Student: What is the starting design, and how does it sit on its target?

Tutor: It is an antibody Fv facing a bacterial Tox-REase-5 domain-containing protein. All structures and binding effects here are model predictions, not experimental findings.

Student: The target reads: MSARSAAYQSRITGRPADINYVVAGVKFDGFDEERGALLEAKGPGYATFVRMGGSDTAKGLVSQAERQLDATSRKLPIEWHFAEEIAALAVIKLFKFRDVTHISVIYTP

The starting Fv reads: VH: EVQLLESGGDLIQPGGSLRLSCAASGVTVSDNQMSWVRQAPGKGLEWVSIISLEGDTNYADSVKGRFTISRDNSKNTLYLQMHSLRAEDTAVYYCARLDDDGYMDVWGKGTTVTVSS VL: DIVMTQSPSFLSASVGDRVTITCRASQGIDNYLAWYQQKPGKAPKLLIQAASTLQSGVPSRFSGSGSGTEFTLTISSLQPEDFATYYCQQVYFFPWTFGQGTKVEIK

Folding the sequences together gives this model.
């Protein structure tokens, strides 16, 4: 994990980037106790690949989302926070195209 | 100051293999998107490959299956492993750092690969 | 693949002239377009990103415009140091592609 990605993750979760929250063997970057939401932090550097929906990055994001949804049986709120607006918008489109539901995709600068 | 320095270019026969290196200073390779671009003698620029922060890669069709982009974070170095080299791979090879939007804002000085019988 | 076509491929101009280079994409690329300058024996240098955003340290006589499929690089008053080849590049869709280049010679 890059230093910029680790810094962003810590900012989103409020915890060191090497701390994970595990549900059914699947890792999440954090958990917000107040909202009851599982957190995923996507730092800078996603916009280039993810806006190109056929990329390995885009496929990897869909796969990760599906594992997280399976792990929670679609019953816990999941939030994906993106450092880049272009990346967030691209993932919203990608998830709609791939029928990935029940994950909030949020631009958090 | 950000600097990229390519090495490993050589004269090699068709079918041969070669590994290019790009040593970075003033920038961390693992914190940036990185790319290879080549230029055949007297010709224009051709994009070759990219590696993302997360390690995802993409390649020009002309090199898919023969070239592999990689990095060694402990050495702050980008690589291009080339196999099954052809005469049309003859070029100056540049490494480049990309900003977050995908634009190549830092270039190395290039290294020359010549594939000839 | 998105084909980038530059016009003209070659031009000769005098110091002080206004120079315009056009780049046309074979499909829409929004503003995901870069311009590079390459002097003989040197690596390319990024001049403009996102079609119109001038890079730090690049003289203000350089400007870029366009979106979609047609883009323009303008040098408002050509200087001797602007003798170079200019390339456009799209960063919209893989594989990334460059235009064939425009060689600018000073008369």
């Amino acid at each position: 994990m890059s230093a910029r990605s680790a810094a962003y993750q810590s900012r989103i979760t409020g915890r060191p980037a090497d701390i994970n929250y595990v549900v059914a063997g699947v890792k999440f970057d954090g958990f917000d106790e107040e909202r009851g939401a599982l957190l995923e932090a996507k730092g800078p550097g996603y916009a280039t690949f993810v806006r190109m929906g056929g990329s390995d990055t885009a496929k990897g994001l869909v796969s990760q989302a599906e594992r997280q949804l399976d792990a929670t049986s679609r019953k816990l709120p999941i939030e994906w926070h993106f450092a880049e607006e272009i990346a967030a918008l691209a993932v919203i489109k990608l998830f709609k195209f791939r029928d990935v539901t029940h994950i909030s995709v949020i631009y958090t600068p | 100051e950000v600097q990229l320095l390519e090495s490993g270019g050589d004269l090699i026969q068709p079918g041969g293999s070669l590994r290019l290196s790009c040593a970075a200073s003033g920038v961390t390779v693992s914190d940036n998107q990185m790319s290879w671009v080549r230029q055949a003698p007297g010709k224009g620029l051709e994009w070759v490959s990219i590696i993302s922060l997360e390690g995802d890669t993409n390649y020009a069709d002309s090199v898919k299956g023969r070239f592999t982009i990689s990095r060694d974070n402990s050495k702050n170095t980008l690589y291009l492993q080339m196999h099954s080299l052809r005469a049309e791979d003859t070029a100056v090879y540049y490494c480049a750092r990309l900003d977050d939007d995908g634009y190549m804002d830092v270039w190395g000085k290039g290294t020359t690969v010549t594939v000839s019988s | 693949d998105i084909v980038m076509t530059q016009s003209p491929s070659f031009l000769s101009a005098s110091v002080g002239d206004r120079v315009t280079i056009t780049c046309r994409a074979s499909q829409g690329i929004d503003n995901y377009l870069a311009w590079y300058q390459q002097k003989p024996g040197k690596a390319p240098k990024l001049l403009i990103q996102a079609a119109s955003t001038l890079q730090s340290g690049v003289p203000s006589r350089f400007s870029g415009s366009g979106s979609g499929t047609e883009f323009t690089l303008t040098i408002s008053s050509l200087q001797p140091e602007d003798f170079a080849t200019y390339y456009c590049q799209q960063v919209y869709f893989f594989p990334w592609t460059f235009g064939q280049g425009t060689k600018v010679e000073i008369k």

Where do they meet?

Tutor: I number each chain sequentially and mark binder residues VH or VL; unmarked residues are the target's. VH Asp31 hydrogen-bonds to the backbone of Ala3 and Arg4, and VH Asp100 forms a salt bridge with Arg4. VH Gln33 hydrogen-bonds to Thr48. VH Ile50, Ser52 and Asp56 gather around Phe49, while VL contacts the stretch from Thr48 to Met52.

Student: What do VH I50L and D56L do in CDR-H2?

Tutor: The mutant ranks lower. Both original residues lie against Phe49, and VH Asp56 also hydrogen-bonds to Thr57, which a leucine side chain cannot do. No reliable pose emerges, so the cause is uncertain.

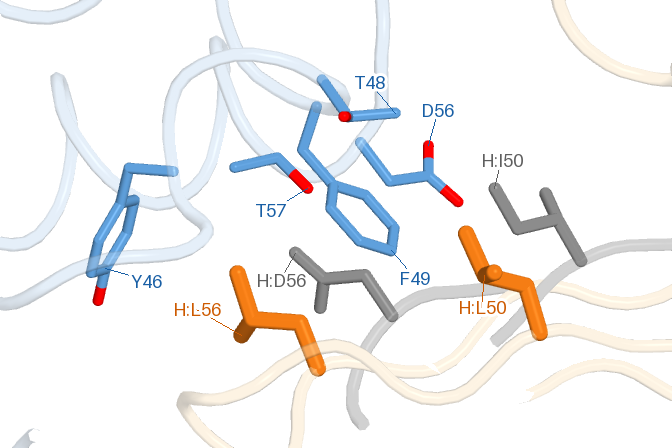
VH D56L and I50L near target Phe49 and Thr57, with old side chains gray, new ones orange and target residues blue. Here and below, any dashes link polar atoms that lie close in one sampled model; the discussion ignores those that don't recur across predictions.

Student: And VH D100N and D101P in CDR-H3, with VL Y92M in CDR-L3?

Tutor: They are predicted to be tolerated, ranking about level with the start. VH Asn100 gives up the Arg4 salt bridge but hydrogen-bonds to Glu84, previously a like-charged neighbor. VH Pro101 gains backbone bonds to Thr48 and Arg51, while VL Met92 loses one to Arg51. Gains and losses may cancel, and the starting design stays.

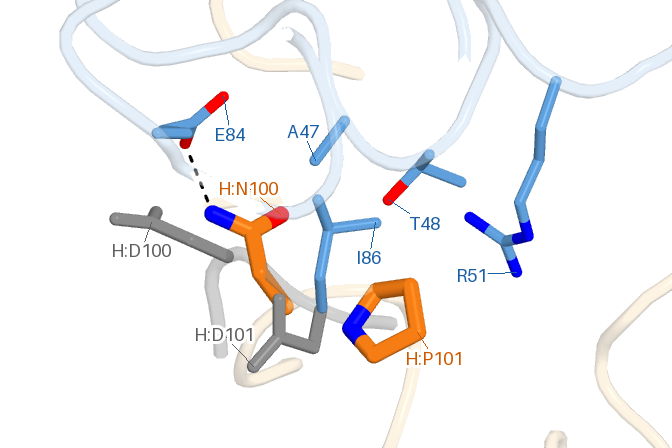
VH D100N and D101P near target Thr48, Arg51 and Glu84, with the old binder overlaid on the new pose.

Student: What about VH D56E and D101T with VL F93V?

Tutor: This mutant ranks higher and becomes the best design so far. One carbon longer, VH Glu56 keeps the Phe49 and Thr57 contacts and adds hydrogen bonds to the backbone of target Asp56 and Thr57, despite the nearby negative charge. The other two positions only graze the target, so that reach is a plausible but unisolated explanation.

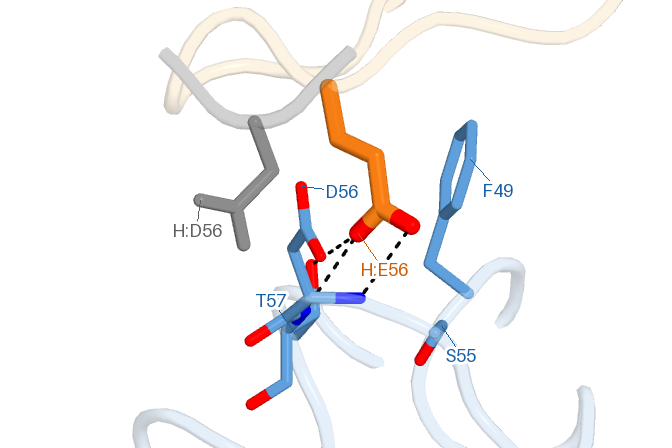
VH D56E beside target Phe49, Ser55, Asp56 and Thr57.

Student: Building on that, VH N32Y in CDR-H1 and D99E in CDR-H3?

Tutor: The predicted effect is positive, and both carry forward. VH Tyr32 rests against Arg4, which asparagine only brushed; aromatic rings suit arginine's flat, charged end. VH position 99 has no lasting contact either way, though VH Thr101 now meets Ile86.

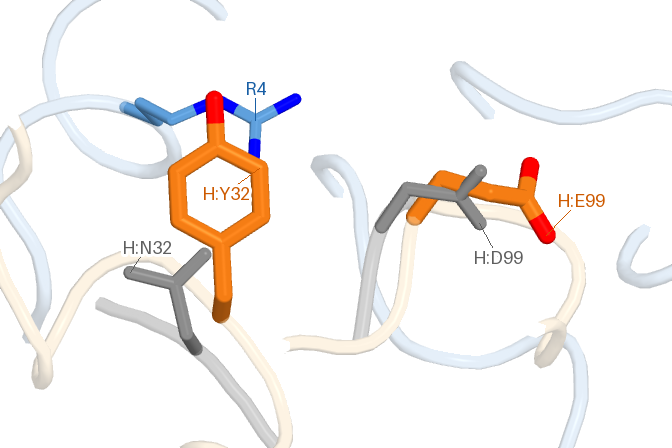
VH N32Y and D99E with target Arg4.

Student: How do VH D31T, E56D and T101L fare?

Tutor: They are predicted to destabilize the complex severely. They alter an Arg4 partner, shorten the side chain reaching Thr57 and enlarge the one against Ile86. With no dependable pose, I cannot apportion the loss.

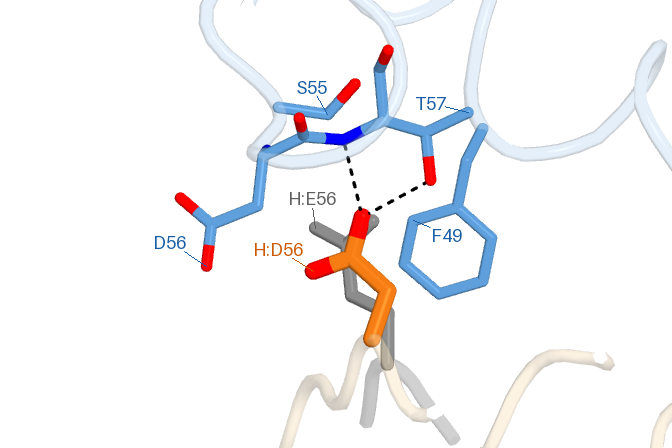
VH E56D near target Phe49, Ser55, Asp56 and Thr57.

Student: Suppose VH T101L comes with VH L53A and, in CDR-L1, VL Y32R?

Tutor: That ranks far below the best design so far. VL Tyr32 lay against Arg51; arginine there puts two positive charges together, probably unfavorably. VH Leu101 only skims Ile86, and VH Ala53 loses the faint contacts leucine had.

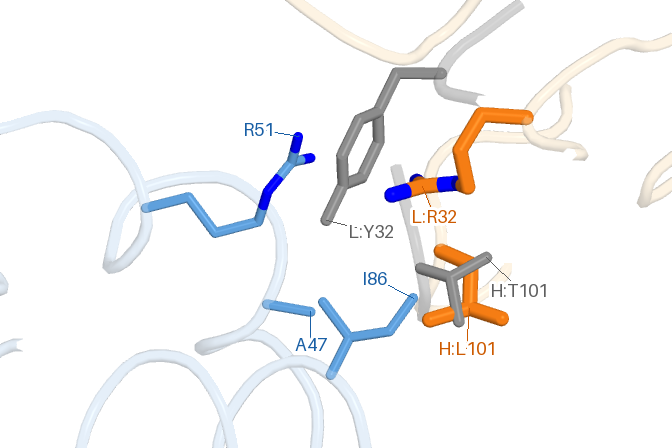
VH T101L and VL Y32R near target Ala47, Arg51 and Ile86.

Student: What of VH Y32E and G102I with VL F94L?

Tutor: The predicted effect is strongly negative. VH Glu32 trades ring packing for a salt bridge with Arg4, VL Leu94 still meets Phe49 and Met52, and VH Ile102, like the glycine, hardly touches the target. VH Asp31 loses a bond to Arg4's backbone, but the contacts don't explain so large a drop.

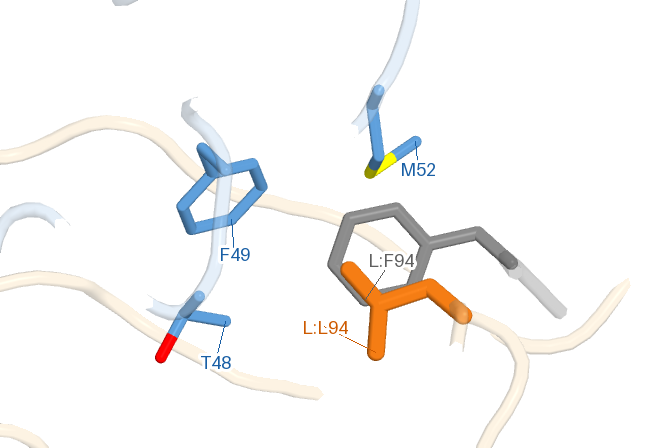
VL F94L beside target Thr48, Phe49 and Met52.

Student: And VH S52L, E56N and D100W?

Tutor: These are predicted to be very damaging. The model cannot place the mutant with confidence. Bulk may crowd Phe49 or Glu84, asparagine lacks glutamate's reach toward Thr57, and tryptophan cannot keep the Arg4 salt bridge.

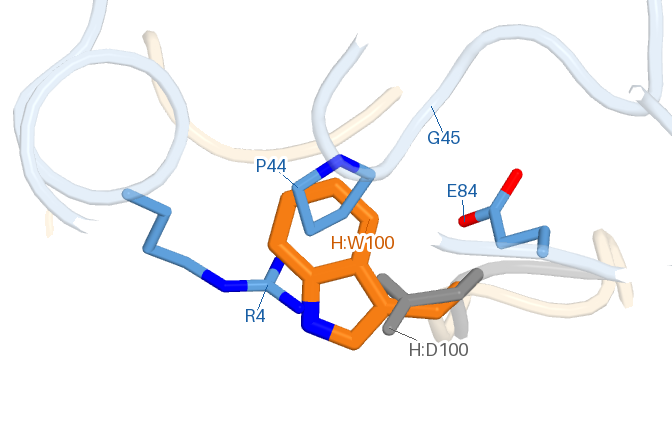
VH D100W near target Arg4, Pro44, Gly45 and Glu84, with the mutant overlaid on the earlier pose.

Student: What happens with VH D100G and VL V93Y?

Tutor: They are predicted to stabilize the complex, and both are kept. Glycine removes the Arg4 salt bridge, but VH Glu99 takes it over, along with the proximity to Glu84. VL Tyr93 packs against Met52, which valine only grazed. A flexible loop and a ring beside methionine could both help.

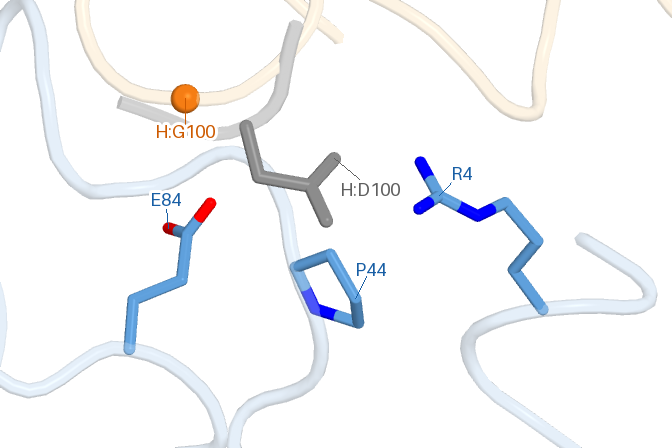
VH D100G near target Arg4, Pro44 and Glu84.

Student: Then VH T57M with VL Y32M and W96F?

Tutor: The combination is predicted to be advantageous, making it the best design so far. VL Met32 keeps tyrosine's contacts with Arg51 and Ile86, and VH position 57 remains marginal to Phe49. The smaller VL Phe96 meets Met52 as well as Thr48, perhaps fitting more snugly.

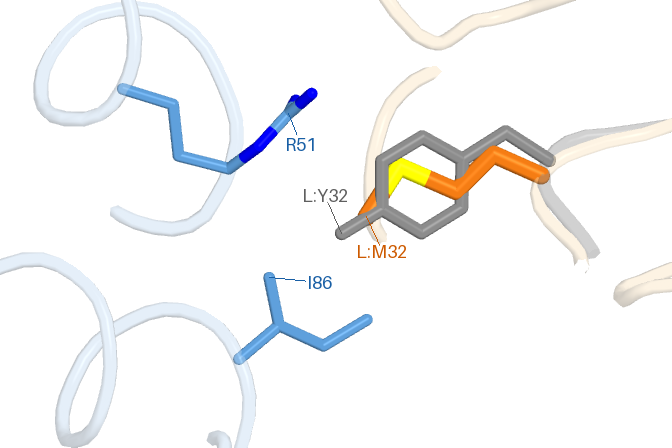
VL Y32M beside target Arg51 and Ile86.

Student: How about VH S30T, S52L and G102R?

Tutor: The mutant ranks much lower. Its pose is unresolved, so I can only infer causes: leucine may crowd Phe49, and arginine brings bulk and positive charge where glycine brushed Thr48. VH Ser30 had little contact to lose.

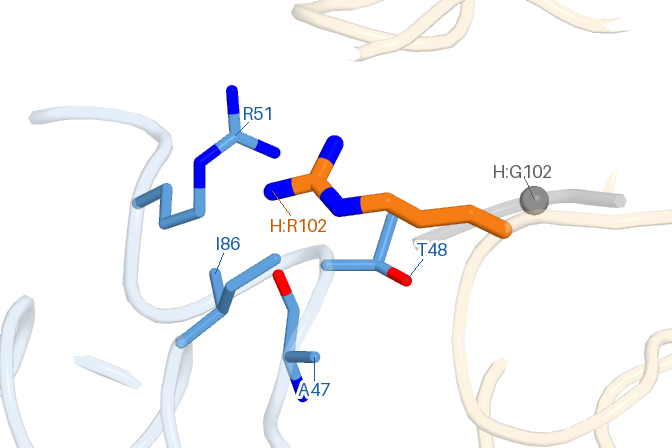
VH G102R near target Ala47, Thr48, Arg51 and Ile86, with the mutant overlaid on the earlier pose.

Student: And VH D31P, S52G and N58G?

Tutor: Their predicted effect is sharply negative. No trustworthy pose remains. Proline removes the carboxylate that bonded near Ser2, Ala3 and Arg4, and the glycines strip two side chains from Phe49; either change could matter.

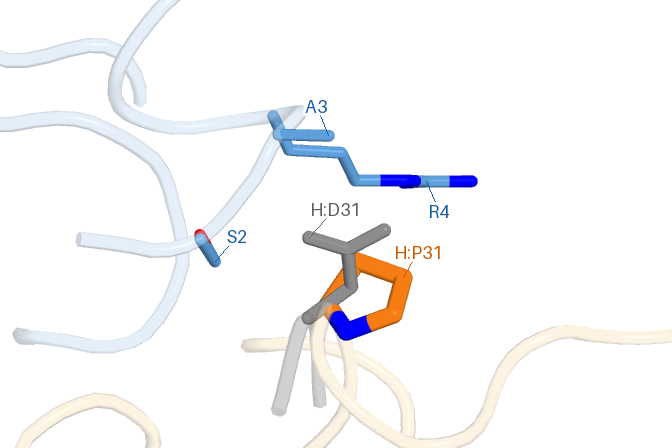
VH D31P near target Ser2, Ala3 and Arg4.

Student: What do VH Q33N and E56F with VL Y93V give?

Tutor: A mutant that ranks far lower. VH Asn33 keeps the Thr48 bond and adds one to Gly45, and VL Val93 still meets Met52. VH Phe56 retains packing but loses all of glutamate's hydrogen bonds, the likeliest cost.

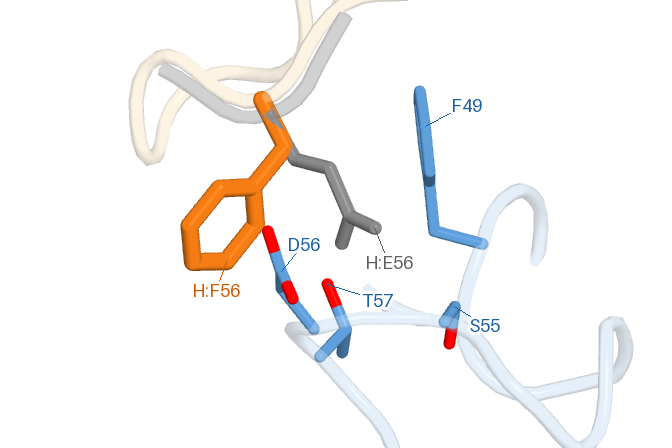
VH E56F beside target Phe49, Ser55, Asp56 and Thr57.

Student: What about VH S52M and L53Q?

Tutor: The pair is predicted to destabilize the complex greatly. Yet VH Met52 adds Thr57 to its Phe49 contact, and VH Gln53 stays against Gly45 while bonding to Pro44's backbone. The contacts leave this result unexplained.

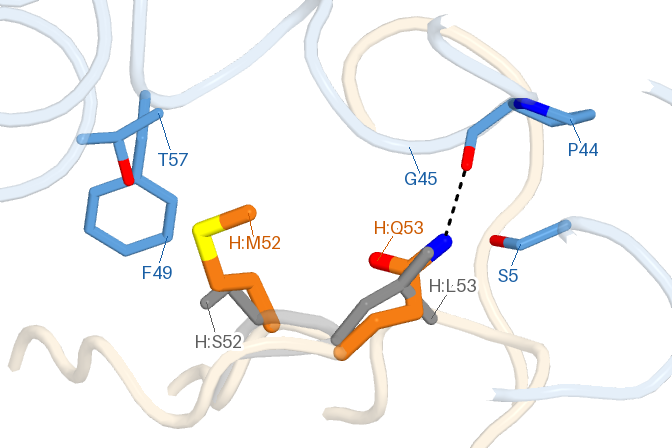
VH L53Q and S52M near target Pro44, Gly45, Phe49 and Thr57.

Student: And VH M57T and T101D with VL Y93E?

Tutor: They are predicted to be highly damaging. VL Glu93 nearly loses Met52, a poor partner for a charge. VH Asp101 gains a backbone bond to Arg51 but leaves Ala47, and VH position 57 stays peripheral. Lost nonpolar packing may be responsible.

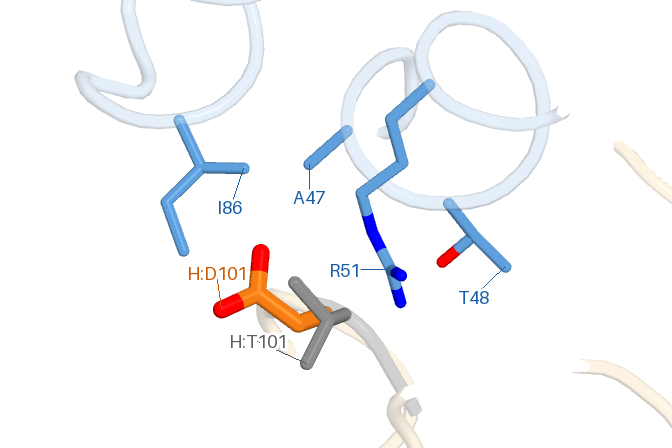
VH T101D near target Ala47, Thr48, Arg51 and Ile86.

Student: Which design is best overall?

Tutor: The one carrying VH N32Y, D56E, T57M, D99E, D100G and D101T with VL Y32M, F93Y and W96F. It ranks far above the start, with a confidently predicted interface.

Its sequence is: VH: EVQLLESGGDLIQPGGSLRLSCAASGVTVSDYQMSWVRQAPGKGLEWVSIISLEGEMNYADSVKGRFTISRDNSKNTLYLQMHSLRAEDTAVYYCARLEGTGYMDVWGKGTTVTVSS VL: DIVMTQSPSFLSASVGDRVTITCRASQGIDNMLAWYQQKPGKAPKLLIQAASTLQSGVPSRFSGSGSGTEFTLTISSLQPEDFATYYCQQVYYFPFTFGQGTKVEIK

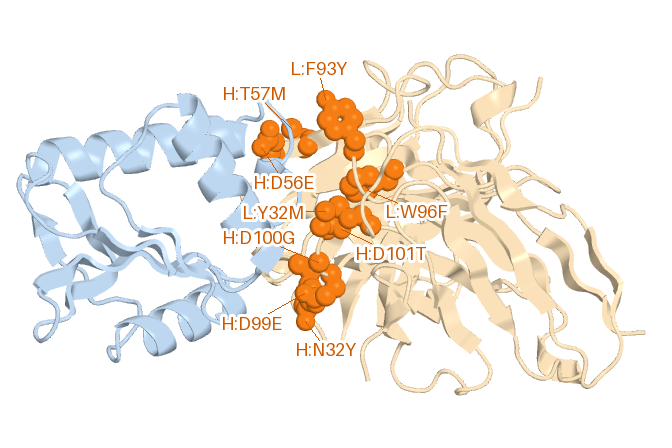
The final complex, with the target pale blue, the binder pale orange and side chains that differ from the start as orange spheres.

Student: So what does this target want from a binder?

Tutor: The predictions favor surrounding Arg4 with VH Asp31, an aromatic VH Tyr32 and an acidic CDR-H3 partner, here VH Glu99. They favor hydrogen bonds from VH Gln33 to Thr48 and from the long VH Glu56 to the backbone around Thr57. Phe49 suits VH Ile50, Ser52 and Asn58, Met52 suits aromatic rings at VL 93, 94 and 96, and Ile86 suits uncharged VH Thr101 and VL Met32.

Since replacements always come in groups, the cautions are inferences: avoid resizing VH Ser52, adding bulk at VH Gly102, removing VH Glu56's hydrogen bonds, or placing a positive charge by Arg51 or a negative one by Met52.